# Questions and answers on a helical binder for the toxin RelE

What is the target? It is the addiction module toxin RelE from *Collinsella*, possibly one domain of it. RelE toxins are best known for cutting messenger RNA at the ribosome.

Target sequence: MACEVLLSDTARHQRDAIILFLTEDARATQRASAFIDELDEVIARLAAYPEFYPLARDEKLARNGYRKANVAGYIVLHRHVDNRVYITNIFHERQDYARLV

Where does the binder sit? It lies against helical parts of the target, between R12 and D40. This surface mixes oily residues (I19, L20, A32, I36) with charged ones (R12, R15, D16, D37, D40), and H13, T23, T29 and S33 lie among them.

What is the binder? It is a minibinder of 84 residues. Its helix 1 makes most of the contacts, and helix 2 adds a few at the edge.

Starting design: MTRLEELLIALKLEGISLFAVGFRFVHQVNKRLRQIPEAAGDGERVAELKRQIAQIVEDTAQEVKDILKRMAELIKQIKEEAGR

Here is the predicted structure of the unmutated complex.
Amino acid sequence: MACEVLLSDTARHQRDAIILFLTEDARATQRASAFIDELDEVIARLAAYPEFYPLARDEKLARNGYRKANVAGYIVLHRHVDNRVYITNIFHERQDYARLV
Amino acid sequence: MTRLEELLIALKLEGISLFAVGFRFVHQVNKRLRQIPEAAGDGERVAELKRQIAQIVEDTAQEVKDILKRMAELIKQIKEEAGR
């Protein structure tokens, strides 16, 4: 049985803001489509293999079980608890994500 | 930040979500629709693509319903706060 993958309110808002940002530049619309497809792929992967992606390199995050996947230049921060995966944040890979969490 | 300002920001975030769900829906449906002519003659593949589209429709309908529900509640609170 596939693991349930859930987005936090924060991650949902971040996903949606990224989509809006990417669609606001006509030359970046293809990136919005790629972001959607790659995020769908990560979600499907996590449902089947909840610990597929590596632990975050940040020691604080790793100790708390946070893992990260890269989606079109964005980090998908998540952790596996019981039979669920919680996607907690989605943010640009160049951001100081230690400050974001 | 005032309570009214916080409520307005929350409403804006739901508006962004409403835009994003629309864009995602069109993208996901078009992706499958384009594959149906390519699968002509493979009835099992066509049936699977149609099932995927039906699932996308169901999921999108629920997500839109949830967004609108949250927006309606925020609008109610904004009206109450603005009337104080």

How far can the answers be trusted? Every structure and every outcome here is computed by a prediction model, and none has been tested in the laboratory. Each step is compared with the reference, the best design so far, which at first is the starting design.

## 1. H to V at position 27

The binder's H27, on helix 1, packs against the target's S33, I36 and D37 and hydrogen-bonds to D37. Can V do its job?

The replacement is predicted to be badly damaging and ranks far worse, so the reference stays. The model no longer places the binder with confidence, which leaves no new contacts to read. V is oily and cannot hydrogen-bond through its side chain, a likely handicap beside D37.

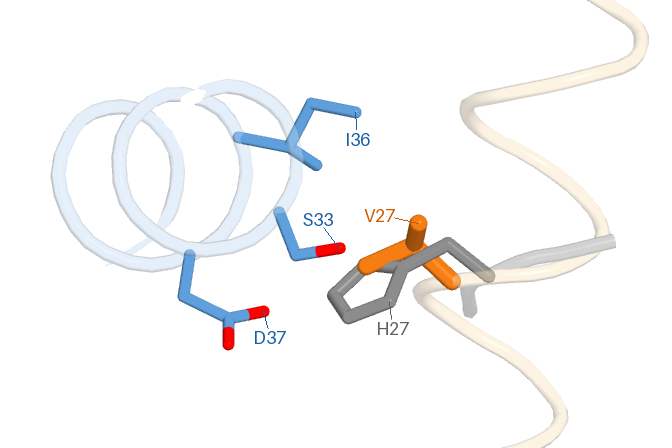
Close-up of H to V at position 27, with the old side chain in gray, the new one in orange and the target's S33, I36 and D37 in blue. In every panel, a dashed line is a polar contact in that particular model; some don't hold up in repeat predictions, and the text doesn't count them.

## 2. A to R at position 20

A20, also on helix 1, is a small residue resting on the target's D16 and I19. Is there room for R?

This step ranks far worse, and the reference is kept. No trustworthy placement comes back. R is much larger than A, so crowding at a close contact is the likely problem, even with the acidic D16 nearby.

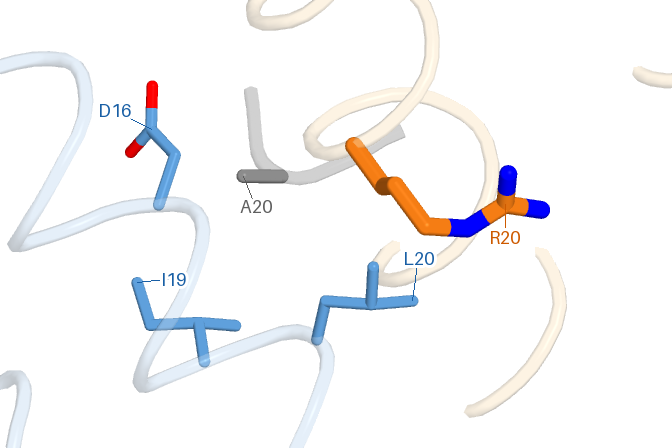
Close-up of A to R at position 20, with the target's D16, I19 and L20.

## 3. L to A at position 13, R to M at position 70, K to Q at position 79

The binder's L13 packs on the target's H13. R70, on helix 2, sits near the target's R12, a pairing of like charges, while K79 has no steady contact. What do the three replacements do together?

They bring a predicted loss, and the reference does not change. A13 hardly reaches the target's H13, and neither M70 nor Q79 holds a steady contact. The smaller side chain at position 13 may contribute, but the step cannot separate the three.

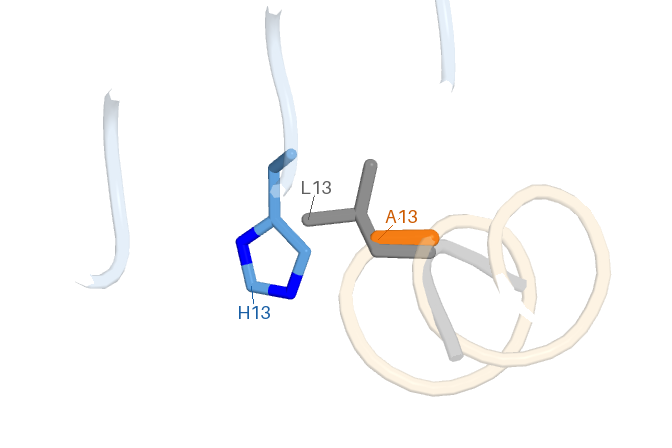
Close-up of L to A at position 13, with the target's H13.

## 4. E to Q at position 6

E6 is on helix 1, away from the target, and touches none of it steadily. Does removing its negative charge matter?

It does: the design ranks better and becomes the new reference. Q6 makes no steady contact either, so the interface does not explain the predicted gain.

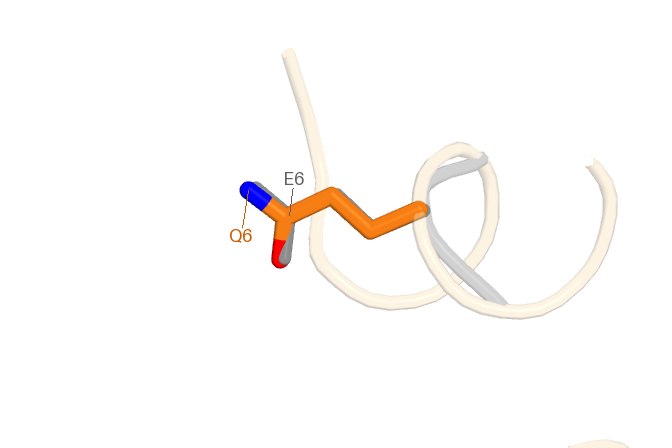
Close-up of E to Q at position 6, where no target residue is close enough to be drawn.

## 5. L to A at position 13, F to Y at position 23, A to K at position 54

The reference still has L13 against the target's H13. F23 packs among the target's I19, T23, T29, A32 and I36, and A54, on helix 2, has no steady contact. What follows when all three change?

The trio ranks far worse, so Q6 remains in the reference and these replacements are dropped. The model gives no dependable pose. Y would bring a polar hydroxyl to a largely oily pocket, but A13 and K54 arrive with it, and the blame cannot be assigned.

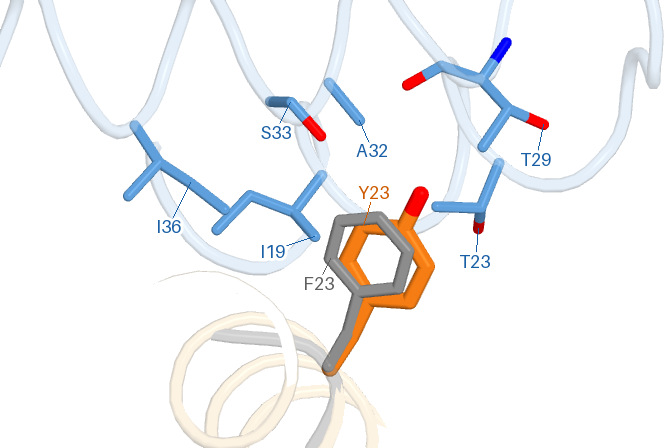
Close-up of F to Y at position 23, the variant laid onto the earlier design's pose, with the target's I19, T23, T29, A32, S33 and I36.

## 6. V to A at position 21

V21 is on helix 1 but has no steady contact with the target. Does trimming it change anything?

Hardly: the result is about level with the reference, which stays in place. A21 also touches nothing steadily. Elsewhere, the binder's E14 loses a hydrogen bond to the target's H13, and E63 no longer sits close to the like-charged D16. Neither shift comes with a clear change in rank.

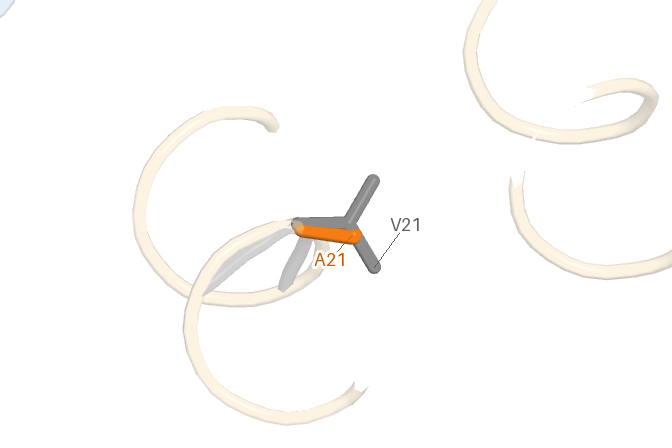
Close-up of V to A at position 21, where no target residue is close enough to be drawn.

## 7. E to Q at position 63

E63, on helix 2, forms a salt bridge with the target's R15 but also lies near D16, which carries the same charge. Is its own charge needed?

Apparently not, since this replacement is predicted to be tolerated, with no real change in rank. The reference keeps E63. Q63 has no steady contact, while the binder's R24 now also packs on the target's I19. Losing an attraction and a repulsion together may roughly balance out.

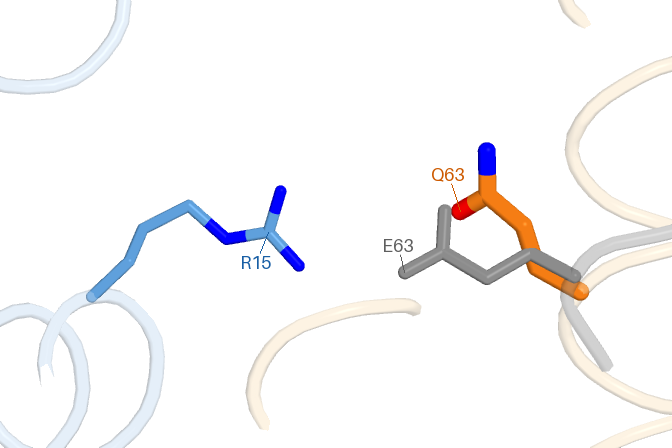
Close-up of E to Q at position 63, with the target's R15.

## 8. E to D at position 63

The same residue is replaced again, this time by one that keeps the negative charge on a shorter side chain. Does D63 preserve what E63 does with the target's R15 and D16?

The design ranks far worse and is set aside. No reliable pose remains. Because Q63 is tolerated without the salt bridge, a lost bridge alone does not account for this result, and the contacts offer no clear reason.

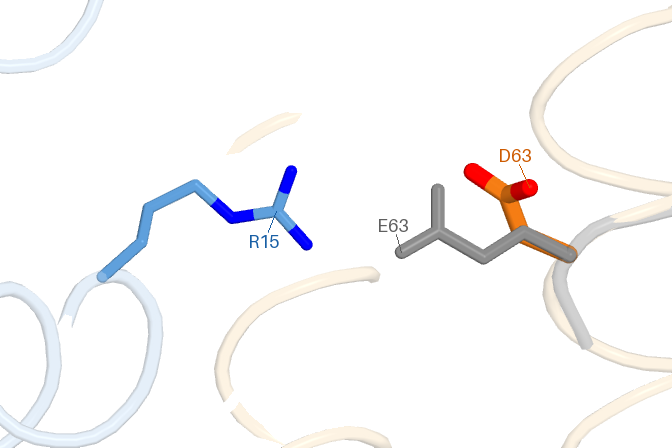
Close-up of E to D at position 63, with the target's R15.

## 9. F to M at position 19

F19, on helix 1, packs on the target's L20 and T23. Can a flexible, oily side chain stand in for the aromatic ring?

M is predicted to be tolerated: the design ranks about equal, and the reference keeps F19. M19 still packs on L20 but not on T23, and the binder's I16 gains a contact with the target's A17. An oily side chain of either shape seems to suit L20.

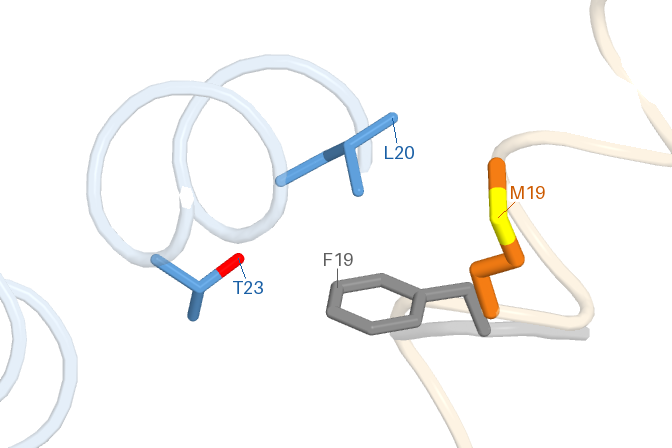
Close-up of F to M at position 19, with the target's L20 and T23.

## 10. F to N at position 23

Here F23, with its contacts to the target's I19, T23, T29, A32 and I36, is replaced on its own. How does a small polar residue fare?

It is predicted to diminish binding severely, and the reference is unchanged. The binder's placement becomes uncertain. N is smaller and far more polar than F, so it probably fills this oily surface poorly.

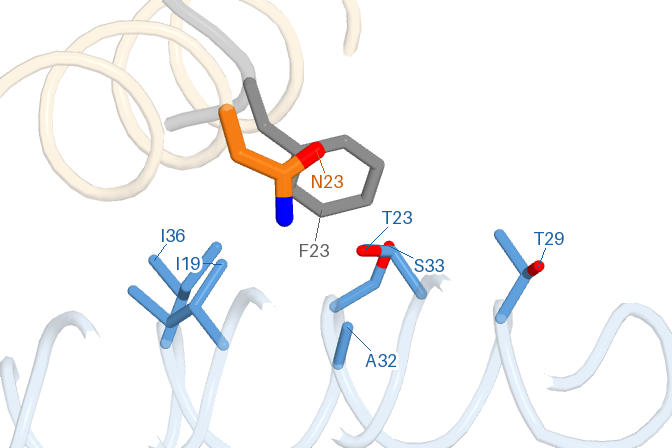
Close-up of F to N at position 23, the variant laid onto the earlier design's pose, with the target's I19, T23, T29, A32, S33 and I36.

## 11. R to Q at position 24

R24 forms a salt bridge with the target's D16 and packs on I36, although the like-charged R15 is close by. Would an uncharged side chain do as well?

The model says no: this step ranks far worse, and R24 stays. The new pose cannot be relied on. Q has no charge with which to pair with D16, which is the likely weakness.

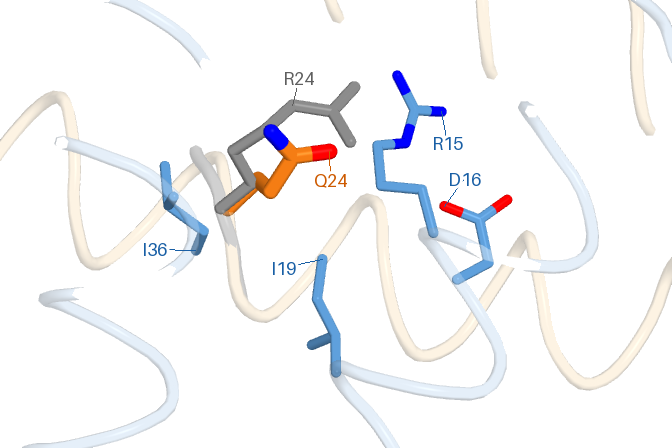
Close-up of R to Q at position 24, with the target's R15, D16, I19 and I36.

## 12. S to N at position 17

S17 is a small polar residue that hydrogen-bonds to the target's D16. N is polar too, so is it a fair substitute?

The prediction is a large loss, and the reference holds. Once more the pose is not dependable. N can also hydrogen-bond, so its greater size is the more likely difficulty.

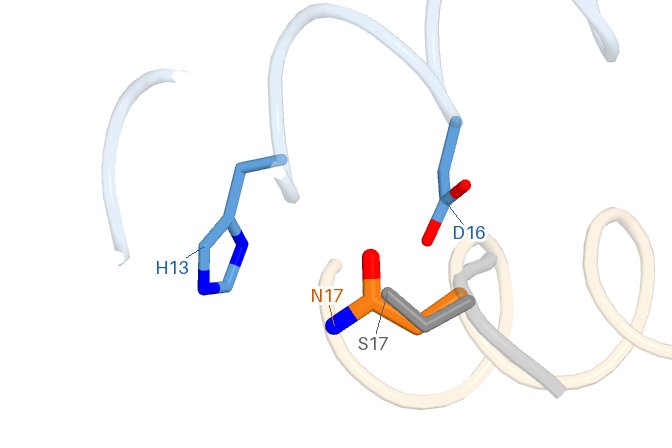
Close-up of S to N at position 17, with the target's H13 and D16.

## 13. K to V at position 31

K31, near the end of the contacting stretch of helix 1, makes a salt bridge with the target's D37. What if that charge goes?

The design ranks about the same, and K31 remains in the reference. V31 has no steady contact with the target. The lost salt bridge appears to be worth little in the prediction, perhaps because charged side chains at an edge stay partly in water.

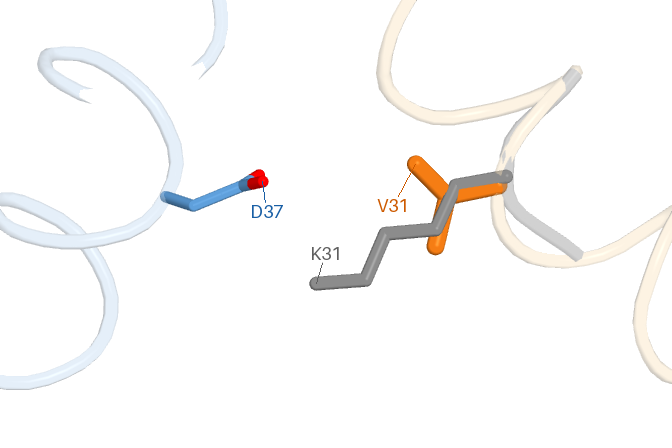
Close-up of K to V at position 31, with the target's D37.

## 14. I to T at position 75

I75 is on helix 2 and has no steady contact with the target. Can a more polar residue there make a difference?

It is predicted to be advantageous, and the design with T75 becomes the reference, keeping Q6. T75 does not touch the target either. E63 no longer sits close to the target's D16, but that same shift came with no gain at step 6, so the contacts do not explain the result.

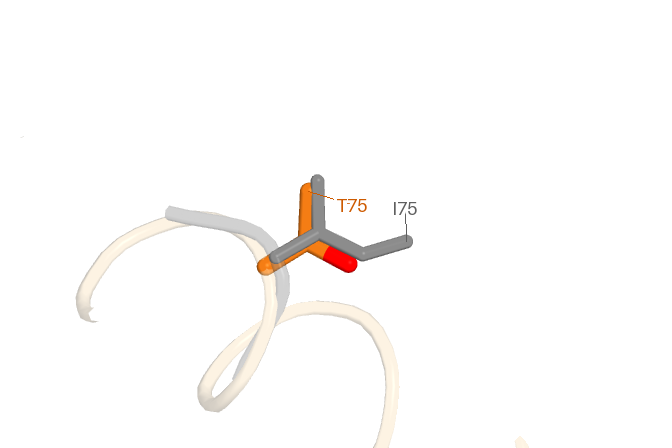
Close-up of I to T at position 75, where no target residue is close enough to be drawn.

## 15. F to W at position 19, R to K at position 24, H to Q at position 27

In the reference, F19 packs on the target's L20 and T23. R24 pairs with D16 and packs on I36, near R15. H27 hydrogen-bonds to S33 and D37 and packs on both, as well as on I36. Do three fairly similar residues keep this working?

Together they rank far worse, and none is carried forward. No confident placement survives. W is larger than F, and K and Q differ in shape from R and H, but the step does not show which replacement does the harm.

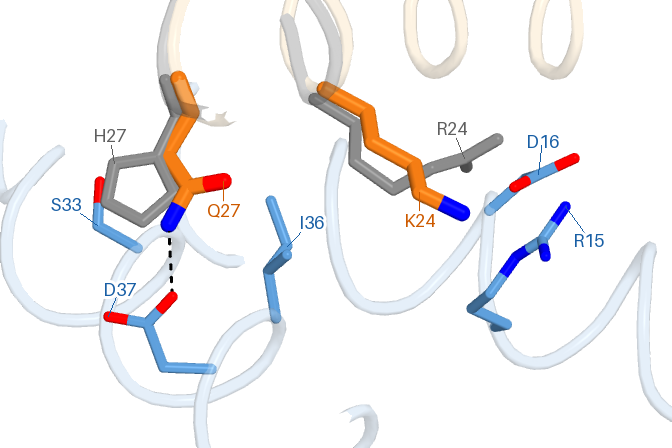
Close-up of H to Q at position 27 and R to K at position 24, with the target's R15, D16, S33, I36 and D37.

## 16. F to Y at position 19, L to K at position 33, K to R at position 76

F19 again starts from its packing on the target's L20 and T23. L33, on helix 1, and K76, on helix 2, have no steady contacts. What does this combination do?

It ranks better, and all three replacements enter the reference. Y19 keeps the packing and adds a hydrogen bond to T23, while K31 now also packs on the target's D37. K33 and R76 still touch nothing steadily. The new hydrogen bond may help, but the gain belongs to the set.

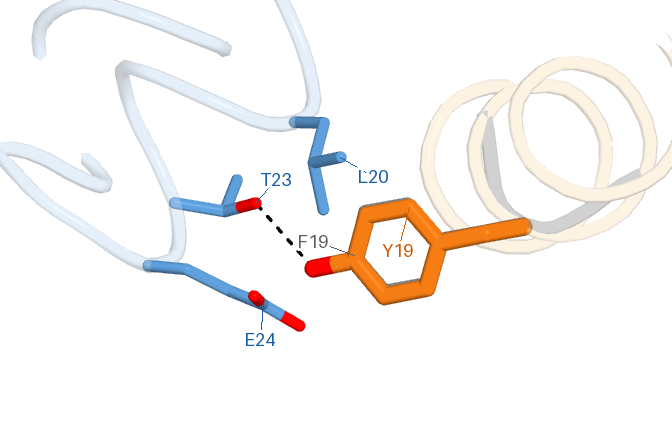
Close-up of F to Y at position 19, with the target's L20, T23 and E24.

## 17. I to V at position 16

I16 packs on the target's D16 and L20. Does a slightly smaller oily residue serve equally well?

It ranks about the same, so the reference keeps I16. V16 packs on the same two residues, which fits the close likeness of the two side chains.

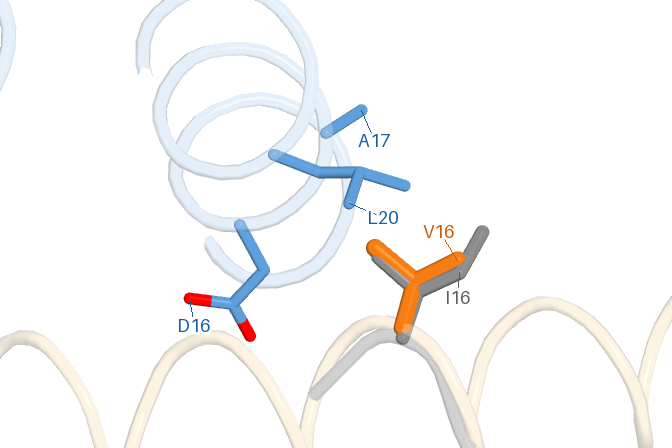
Close-up of I to V at position 16, with the target's D16, A17 and L20.

## 18. F to K at position 23

F23 still packs among the target's I19, T23, T29, A32 and I36. Could a long, charged side chain replace the ring?

The replacement is predicted to be damaging, and F23 stays. K23 keeps only its packing on T23. Its charge is probably a poor match for the oily residues that F covers.

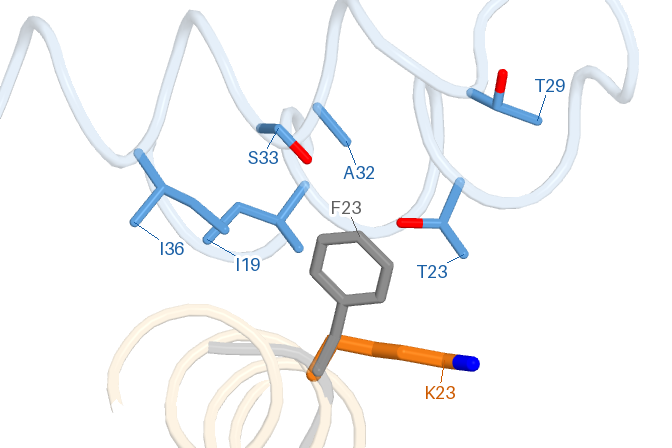
Close-up of F to K at position 23, with the target's I19, T23, T29, A32, S33 and I36.

## 19. E to A at position 14, Y to F at position 19, E to F at position 63

E14 forms a salt bridge with the target's R12 and a hydrogen bond to H13. Y19 packs on L20 and T23 and hydrogen-bonds to T23, and E63 pairs with R15. What happens when all three polar contacts are given up?

The design ranks worse, and the reference stands. A14 and F63 have no steady contact. F19 keeps its packing without the hydrogen bond, and R70 moves away from the target's R12. Lost polar contacts fit the decline, though their shares are unknown.

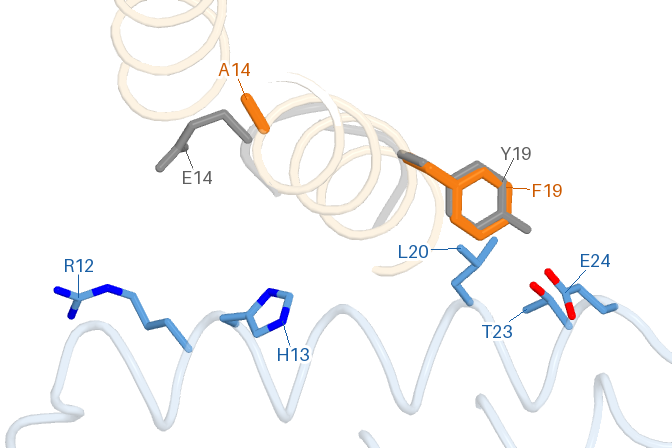
Close-up of Y to F at position 19 and E to A at position 14, with the target's R12, H13, L20, T23 and E24.

## Which design comes out best?

It is the reference from step 16, carrying Q6, Y19, K33, T75 and R76. It ranks far better than the starting design, and its predicted interface is confident.

Final design: MTRLEQLLIALKLEGISLYAVGFRFVHQVNKRKRQIPEAAGDGERVAELKRQIAQIVEDTAQEVKDILKRMAELTRQIKEEAGR

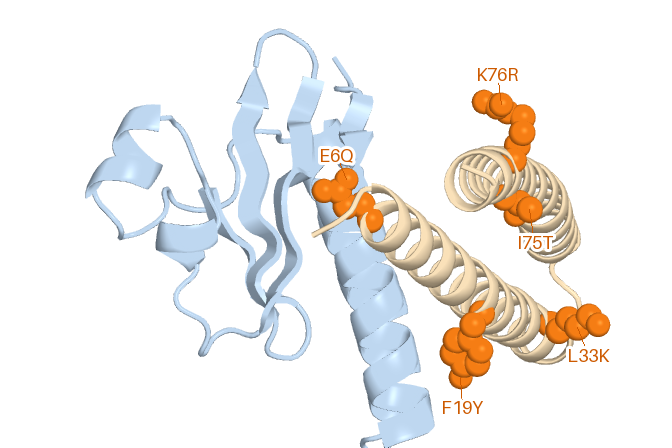
The whole final complex, with the target in pale blue, the binder in pale orange and the side chains that differ from the start as orange spheres.

## What does this target want from a binder?

The predictions favor a helix with an oily face and well-placed polar groups. Position 23 is the clearest case: F suits the patch around I19, T29, A32 and I36, while N and K each rank lower on their own. Position 16 wants an oily residue, either I or V. Position 19 accepts F or M, and Y looks promising, though its gain came in company.

Small residues are favored where the helix runs close to D16: A at position 20 and S at position 17. R at position 24 faces the same D16, and losing its charge is predicted to be costly. H at position 27 suits S33, I36 and D37 better than V does. L at position 13 and E at position 14 look useful, but they were replaced only alongside others.

Are all salt bridges equally valuable? The predictions say not. V at position 31 and Q at position 63 are both tolerated, yet D at position 63 is not, so even an edge position can be sensitive. Residues away from the target also count, since Q6 and T75 each bring a predicted gain that the contacts leave unexplained.

What is best avoided? Bulk at positions 17 and 20, polar or charged side chains at position 23, and loss of charge at position 24.